The target is the HigA family addiction module antidote protein from Chloroflexota bacterium.

Target sequence: MATKQQIETDALIPPGEHLREELEARGLTQKELARRMGRPPQVVSEICRGKREITADIALDLERALETPAYIWMNLESQYQLRLARQRRQLSATG

Starting binder sequence: SIFKEIFKAVKSRNEEELEKLFEKIDKRPASSILFLLAQQLLNKIKNDKELAEFFFKVLERFLKKKKKRSKLQKKLIKALEEIFEKIIEMNS

Modelled complex:
């Protein structure tokens, strides 16, 4: 029987972990990324620390700066938010 | 698109082409792309236990070739293993 429900991991991986990994792989500092994005360095540091969501506008700036499609960042953020919400709801249920 | 190429290689059981595609993706700075594509592919074939087993076998072999894995890469591999295990349970 075919199911349309997405099968997901329970892991909570903030998009900032993905961003830090990409910066490390490129040898790029957060300050230099912020410069490429036209954003204050605090915006990048907050994303890397999980204190700021990746908005569509930020995702487009990341695409320009890193050439990683904005769609990738939006998917990482939306998956994280959905998993976080599901995990919170599961903590209030016995299962 | 690269996703369509991956899906085609999986359907034809072409290990060599699939590994070539993994290497192409892995040369990019972002391991996040491989994770998202693998998750998407596993979900597309979730009702076909044999295809899922083939894909995950080749993926796992590719990832094991890397002796040094980052903390994030370890988390992503574990996440893909969890998805695969759920697919196997669903089809048992």
């Amino acid at each position: 029987m075919a199911t349309k429900q997405q099968i997901e991991t329970d892991a909570l991986i903030p998009p900032g972990e993905h961003l830090r990994e990409e910066l490390e792989a490129r040898g790029l500092t957060q300050k230099e990324l912020a410069r490429r994005m036209g954003r204050p360095p605090q915006v990048v540091s907050e994303i890397c620390r999980g204190k700021r969501e990746i908005t569509a506008d930020i995702a487009l700036d990341l695409e320009r700066a890193l050439e990683t499609p904005a769609y990738i960042w939006m998917n990482l953020e939306s998956q994280y938010q959905l998993r976080l919400a599901r995990q919170r709801r599961q903590l209030s249920a016995t299962g | 698109s690269i996703f369509k190429e991956i899906f085609k290689a999986v359907k034809s059981r072409n290990e060599e082409e699939l590994e070539k595609l993994f290497e192409k993706i892995d040369k990019r700075p972002a391991s996040s792309i491989l994770f998202l594509l693998a998750q998407q592919l596993l979900n597309k074939i979730k009702n076909d236990k044999e295809l899922a087993e083939f894909f995950f076998k080749v993926l796992e072999r590719f990832l094991k070739k890397k002796k040094k894995r980052s903390k994030l890469q370890k988390k992503l591999i574990k996440a893909l293993e969890e998805i695969f295990e759920k697919i196997i349970e669903m089809n048992s």

All structures and all shifts in binding described here are computed predictions, and none has been checked by experiment.

## Mutant 1

The first replacement is Lys86 to Tyr, in helix 5 of the binder. The lysine rests against target Ile7, hydrogen-bonds to the backbone of Glu8 and forms a salt bridge with Asp10, all in a loop near the target's N-terminus.

Predicted affinity falls sharply, and the starting design remains the running best. The mutant cannot be placed reliably on the target. A rigid, uncharged ring probably cannot stand in for a flexible chain whose positive tip reaches an aspartate.

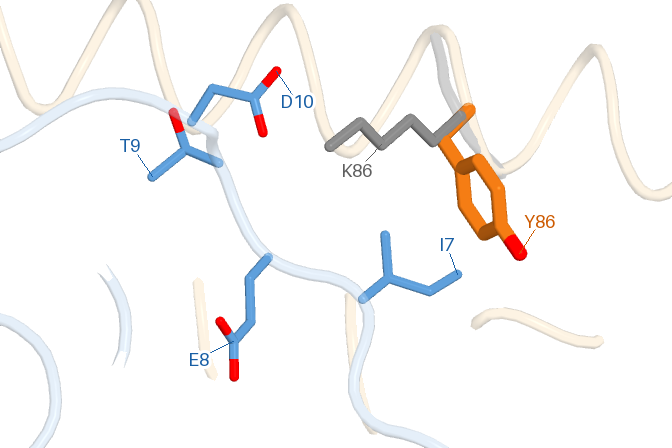
Lys86 to Tyr, overlaid on the earlier pose beside target Ile7, Glu8 and Asp10, with the old side chain gray, the new one orange and target residues blue. The close-ups each come from a single predicted structure, whose polar contacts are dashed; the description keeps to bonds found in a majority of the models.

## Mutant 2

Binder Leu76, which lies against His18 in a target helix, changes to Val.

This mutant outperforms the start in silico and becomes the running best. Val76 only grazes target Ile13 and His18, but binder Phe35 now meets both, and binder Lys75 also reaches Ile13. The shorter side chain may leave room for its neighbours to settle onto the target.

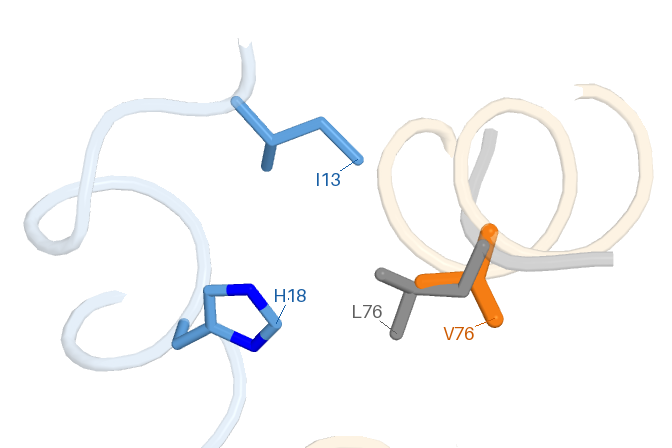
Leu76 to Val, with target Ile13 and His18.

## Mutant 3

Ile83 to Tyr alters a helix 5 residue that nestles against Ile7, Glu8 and Thr9 of the target loop.

The replacement is predicted to be severely damaging and is dropped. No dependable binding pose emerges. The likeliest explanation is that tyrosine is too bulky for a spot where the loop lies close to the binder helix.

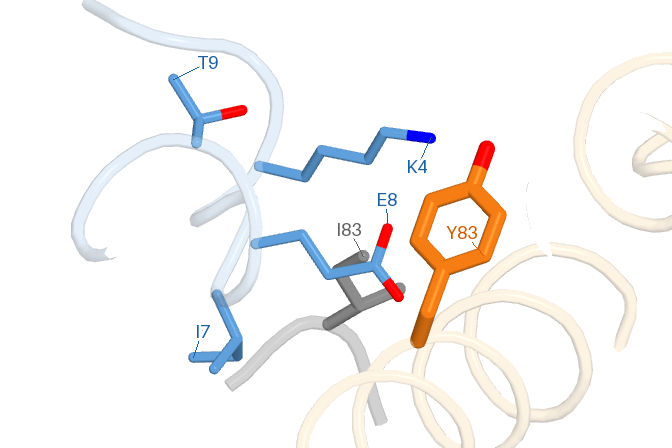
Ile83 to Tyr, with target Ile7, Glu8 and Thr9.

## Mutant 4

The binder takes Arg28 to Gln, Ser32 to Ile, Ser70 to His and Ala79 to Thr. Loop residue Arg28 hydrogen-bonds to the backbone of target Leu66, although it sits near the like-charged Arg26. Ser32, in helix 3, hydrogen-bonds to target His18, loop residue Ser70 does so to Glu21, and Ala79 touches Thr9.

The modelled interface deteriorates greatly, so the running best stands. Gln28 has no lasting contact, Ile32 lies against target His18, Ile72 and Leu76, His70 touches Glu21, and Thr79 meets Ala11. Lost hydrogen bonds and extra bulk at formerly small positions could both contribute, but no replacement can be singled out.

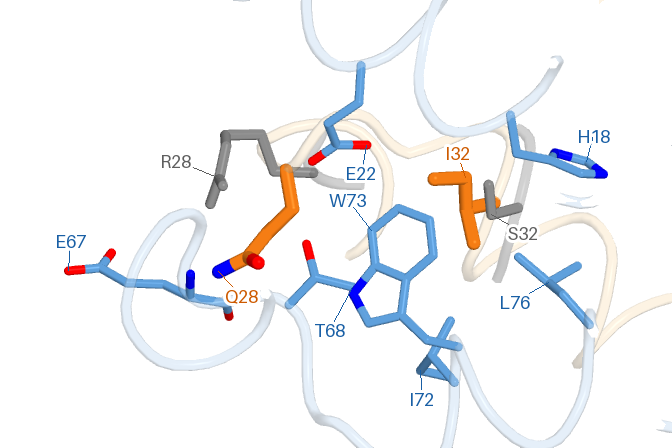
Ser32 to Ile and Arg28 to Gln, with target residues including His18, Glu22, Ile72 and Leu76.

## Mutant 5

This mutant combines Pro29 to Arg, Leu72 to Lys, Glu82 to Lys and Lys86 to Leu. Pro29 brushes target Glu22 and Thr68 from a binder loop, and Leu72, in helix 5, lies across target Glu17, His18 and Glu21. Glu82 hydrogen-bonds to target Thr9 and the backbone of Asp10, close to that aspartate's negative charge. Lys86 holds Ile7, Glu8 and Asp10 as before.

Predicted affinity drops steeply, and all four are discarded. There is no trustworthy pose to inspect. New positive charges near acidic target residues evidently do not suffice, perhaps because a hydrophobic contact and an existing salt bridge are given up at the same time.

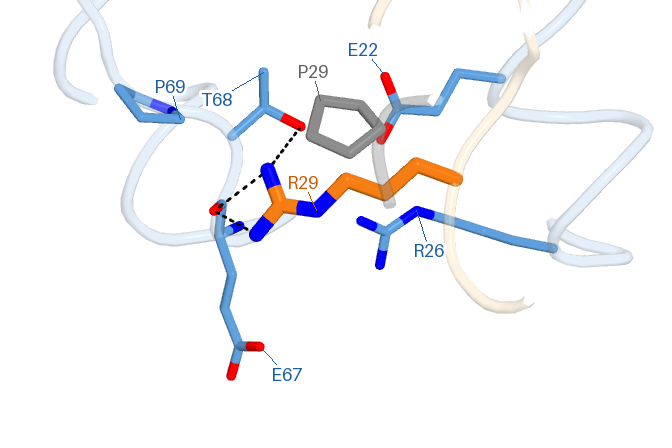
Pro29 to Arg, with target Glu22, Arg26 and Thr68.

## Mutant 6

Lys86 to Leu is now made alone, at the binder residue that engages target Ile7, Glu8 and Asp10.

It underperforms the running best by a wide margin in silico and is not kept. Leu86 still touches Ile7, but the backbone hydrogen bond and the salt bridge are gone. Together with the tyrosine result, this suggests that hydrophobic contact is not enough here and that lysine's charged amine matters.

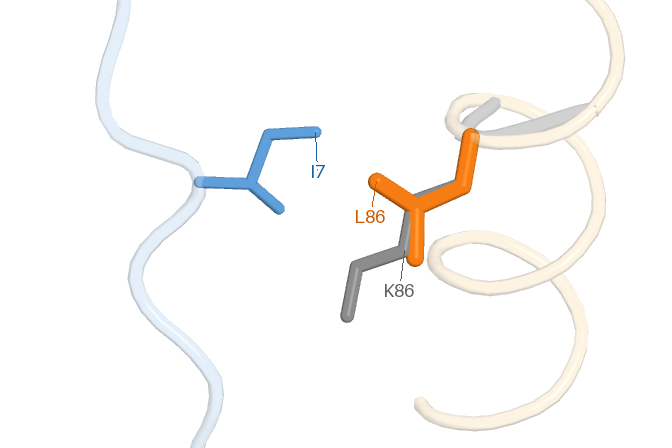
Lys86 to Leu beside target Ile7, with the old binder overlaid on the new pose.

## Mutant 7

The replacements are Ala30 to Gln and Ser32 to Ala. In the running best, loop residue Ala30 has no consistent partner, while Ser32 touches and hydrogen-bonds to target His18.

The pair is predicted to be advantageous, and both carry forward in the new running best. Gln30 likewise finds no consistent partner. Ala32 gives up the hydrogen bond, stays against His18 and adds target Leu76. A small nonpolar group may suit this spot, though the two replacements are not tested separately.

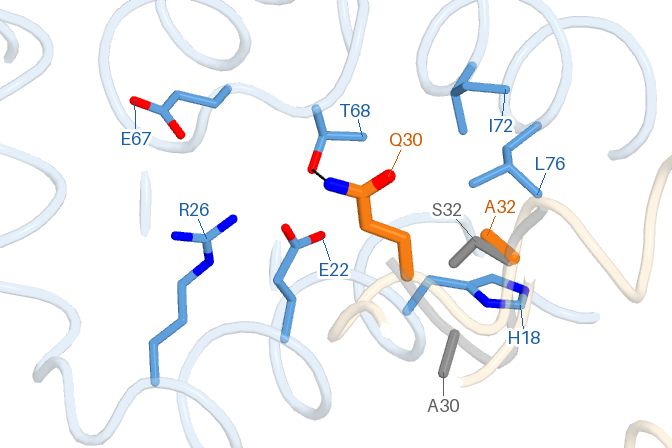
Ser32 to Ala and Ala30 to Gln, with target residues including His18, Glu22 and Leu76.

## Mutant 8

Lys46 and Ile83 of the binder both become Val. Lys46, in a loop after helix 3, touches target Thr3 and Ile7 and hydrogen-bonds to the backbone of Lys4 and Gln5. Ile83 sits against target Ile7, Glu8 and Thr9.

Predicted affinity falls, leaving the running best unchanged. Val83 retains the isoleucine's partners, whereas Val46 keeps only Ile7. Elsewhere, binder Met90 loses Ile7 and Phe35 gains target Leu76. A looser hold on the target's N-terminal backbone is a plausible cause, but the smaller residue at 83 may share responsibility.

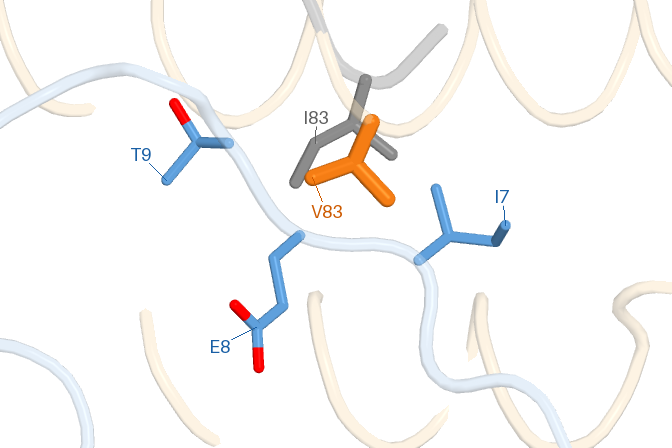
Ile83 to Val, with target Ile7, Glu8 and Thr9.

## Mutant 9

Neighbours in binder helix 3 change together, Phe35 to Thr and Leu36 to Thr. Phe35 covers target Ile13 and His18, and Leu36 lies on Ile72, Asn75 and Leu76 of a target helix.

The modelled interface deteriorates, and the mutant is set aside. Thr35 makes only glancing contact with His18 and Leu76. Thr36 keeps Ile72 and Asn75 and hydrogen-bonds to the latter, but binder Gln39 loses its hydrogen bonds to target Gln79 and Arg83. Shrinking both side chains probably sacrifices more than the new bond returns.

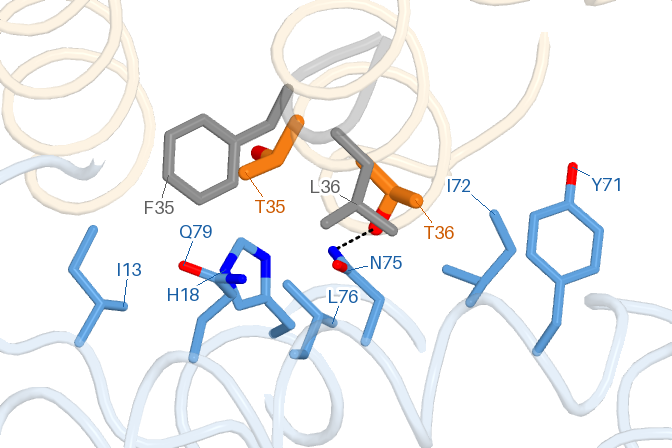
Leu36 to Thr and Phe35 to Thr, with target Ile13, His18, Ile72, Asn75 and Leu76.

## Mutant 10

Gln39 to Asn is paired with Ser70 to Lys. From binder helix 3, Gln39 hydrogen-bonds to target Gln79 and Arg83, while Ser70 now only skims target Glu21.

A large fall in predicted affinity follows, and neither is retained. Asn39 has only faint contact with target Gln6, Ile7 and Gln79, and Lys70 scarcely reaches Glu24. The missing hydrogen bonds are a reasonable suspect, although this pair cannot separate the two effects.

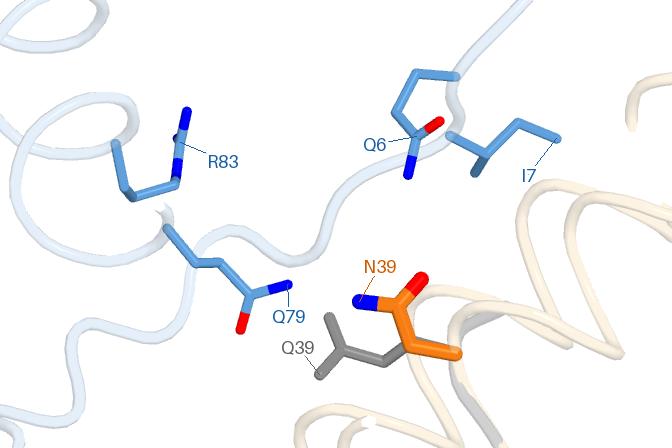
Gln39 to Asn, with target Gln6, Ile7, Gln79 and Arg83.

## Mutant 11

Here the binder receives Ile33 to Thr, Phe35 to Ile, Lys46 to Asp and Asn91 to Ser. In helix 3, Ile33 touches target Ile72, and Phe35 touches Ile13 and His18. Lys46 grips the target's N-terminal stretch, and Asn91, in helix 5, has no regular partner.

The combination is predicted to be highly damaging and goes no further. Its position on the target is too uncertain for contacts to be read. Reduced hydrophobic surface could be involved, as could aspartate's inability to donate hydrogen bonds as lysine does.

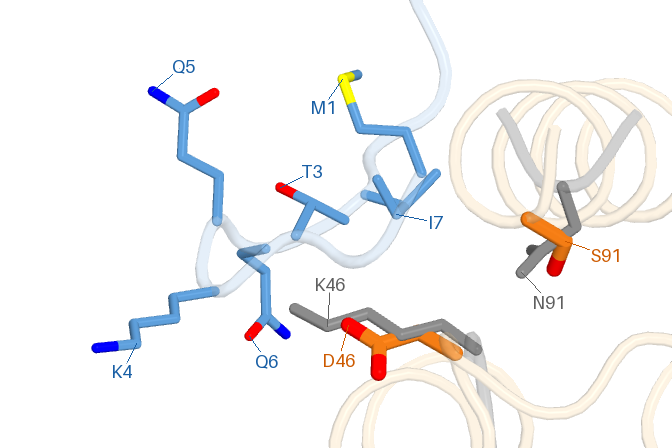
Lys46 to Asp and Asn91 to Ser, overlaid on the earlier pose with target Met1 and Thr3 through Ile7.

## Mutant 12

The replacements are Ser31 to Ile, Gln39 to Ser, Lys46 to Phe and Ile83 to Thr. Loop residue Ser31 is marginally in touch with target Glu21, and Gln39 bonds to Gln79 and Arg83. Lys46 and Ile83 both contact the target's N-terminal loop, sharing Ile7.

In silico, this mutant badly underperforms the running best, which stays in place. No convincing pose is found. Several anchoring points are disturbed at once, so their individual contributions remain unknown.

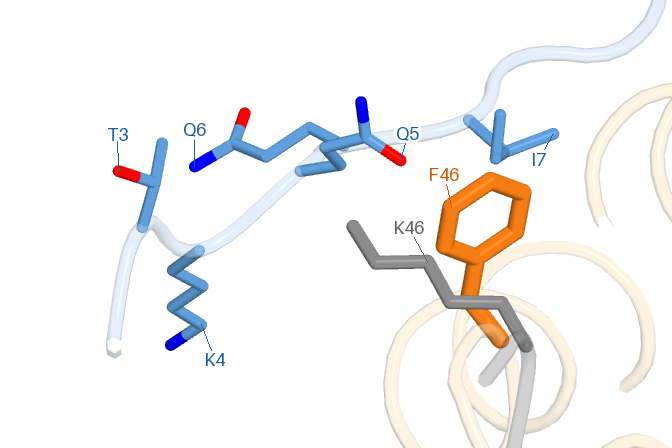
Lys46 to Phe, with target Thr3 through Ile7.

## Mutant 13

Gln39 to Asn is made by itself, shortening the binder side chain that hydrogen-bonds to target Gln79 and Arg83.

Predicted affinity falls a long way, and the glutamine stays. Asn39 forms neither bond and merely brushes Ile7 and Gln79. Binder Ala32, Phe35 and Lys75 also lose contact with target Leu76, Ile13 and Glu17, respectively. Asparagine offers the same amide on a chain one methylene shorter, so reach is probably what matters. This replacement could account for much of the loss in mutant 10.

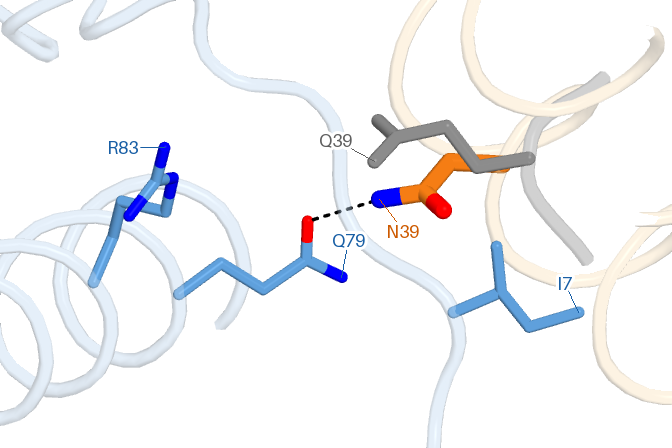
Gln39 to Asn, with target Ile7, Gln79 and Arg83.

## Mutant 14

Binder helix 5 takes Lys75 to Glu and Met90 to Ile. Lys75 touches target Ile13 and forms a salt bridge with Glu17, and Met90 lies against target Thr3 and Ile7.

The pair is predicted to be tolerated, with essentially no change, and the running best is kept. Glu75 still touches Ile13 but now faces Glu17 with the same charge, and Ile90 only just reaches Ile7. The contacts do not explain why this costs so little; the salt bridge may simply contribute little.

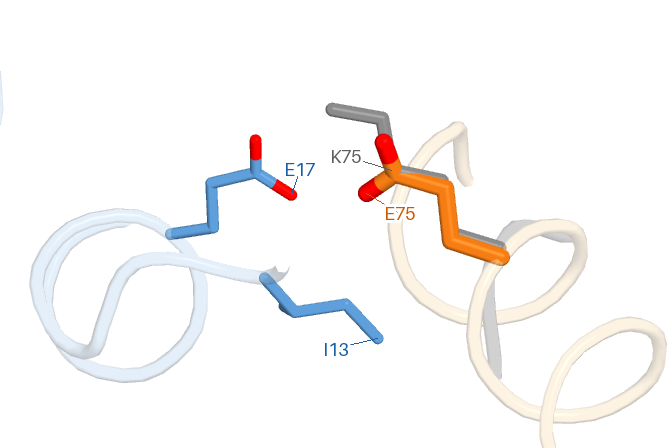
Lys75 to Glu, with target Ile13 and Glu17.

## Mutant 15

This mutant carries Gln30 to Ala, Leu36 to Ala, Lys46 to Asn and Asn47 to Asp. Gln30 has no stable contact, and Leu36 covers target Ile72, Asn75 and Leu76. Lys46 touches target Thr3 and Ile7 and bonds to the backbone of Lys4 and Gln5, while its loop neighbour Asn47 touches Ala2.

The modelled interface deteriorates severely, and the set is rejected. Ala36 keeps only Ile72, Asn46 keeps Ile7 and the Gln5 bond, and Ala30 and Asp47 have no steady partners. Binder Gln39 also loses target Arg83. Thinner coverage of both the target helix and its N-terminus may outweigh small gains elsewhere, such as a backbone hydrogen bond from binder Lys44 to target Lys4.

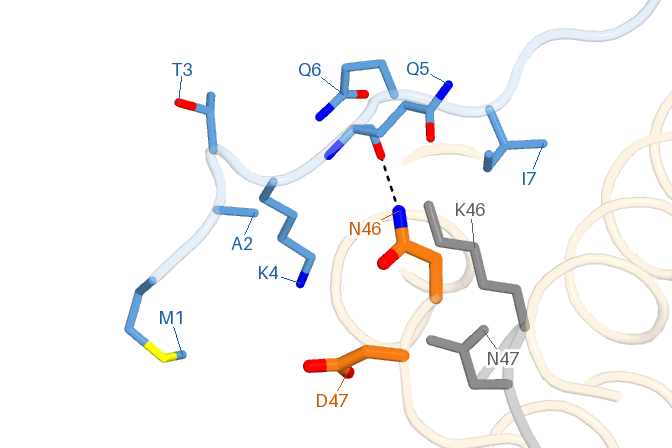
Lys46 to Asn and Asn47 to Asp, with target Met1 through Ile7.

## Mutant 16

The binder takes Phe35 to Tyr, Leu36 to Thr, Glu82 to Gln and Met90 to Leu. Phe35 touches target Ile13 and His18, Leu36 touches Ile72, Asn75 and Leu76, and Met90 touches Thr3 and Ile7. Glu82 bonds to target Thr9 and the Asp10 backbone, next to that residue's like charge.

Predicted affinity rises, and all four enter the running best. Gln82 keeps the earlier hydrogen bonds and adds one to the Asp10 side chain, plausibly turning repulsion into attraction. Tyr35 lies on His18 and Leu76, Thr36 on Ile72 and Asn75, and Leu90 grazes Ile7. Binder Ile33 gains target Thr68 and Pro69, while Gln39 loses Arg83. Since Thr36 also appears in mutant 9, its effect may depend on having a ring at 35. No single replacement can be credited.

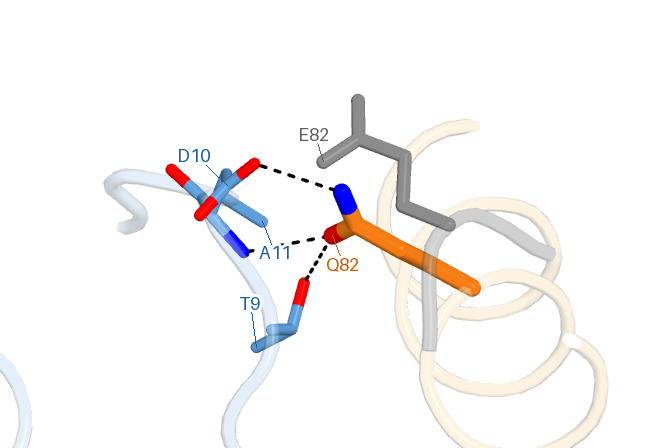
Glu82 to Gln, with target Thr9, Asp10 and Ala11.

## The resulting design

Mutant 16 is the best design overall. It far outperforms the start in silico, and its interface is modelled with confidence. It carries Gln30, Ala32, Tyr35, Thr36, Val76, Gln82 and Leu90.

Final binder sequence: SIFKEIFKAVKSRNEEELEKLFEKIDKRPQSAILYTLAQQLLNKIKNDKELAEFFFKVLERFLKKKKKRSKLQKKVIKALEQIFEKIIELNS

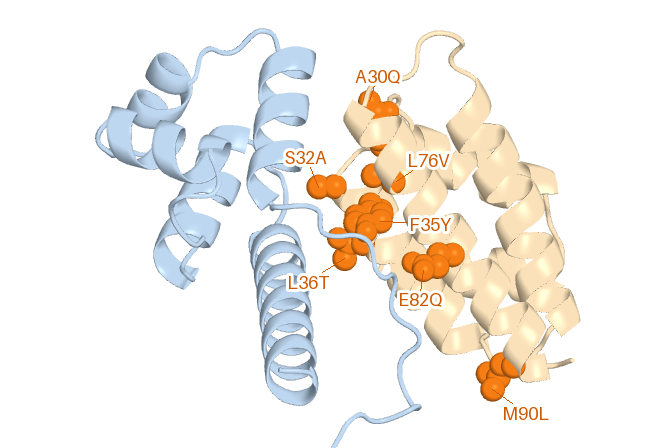
The final complex, with the target pale blue, the binder pale orange and side chains that differ from the start as orange spheres.

## What the target wants from a binder

Along the target's N-terminal loop, the predictions favor lysine at binder position 86, reaching Asp10 and the Glu8 backbone, and a compact hydrophobic residue such as Ile83 against Ile7 and Thr9. Binder Asn43 and Lys46 hydrogen-bond to this loop's backbone, and neutral Gln82 pairs with Thr9 and Asp10. The evidence for Lys46 and Gln82 comes only from combined replacements, and Asn43 is never varied.

On the target's helices, the predictions favor glutamine at binder position 39, long enough to reach Gln79, and valine over leucine at 76. Less directly, they support small Ala32, an aromatic ring at 35 and Leu72 around target His18, with binder Ile33 and Thr36 covering target Ile72. In the final model, binder Gln30 and Ser70 also hydrogen-bond to target Glu21.

The replacements most clearly disfavored by the predictions are leucine or tyrosine at 86, tyrosine at 83 and asparagine at 39. Charge pairs appear unequal in value: losing the bridge to target Asp10 accompanies a large predicted loss, whereas the bridge from binder Lys75 to target Glu17 seems dispensable.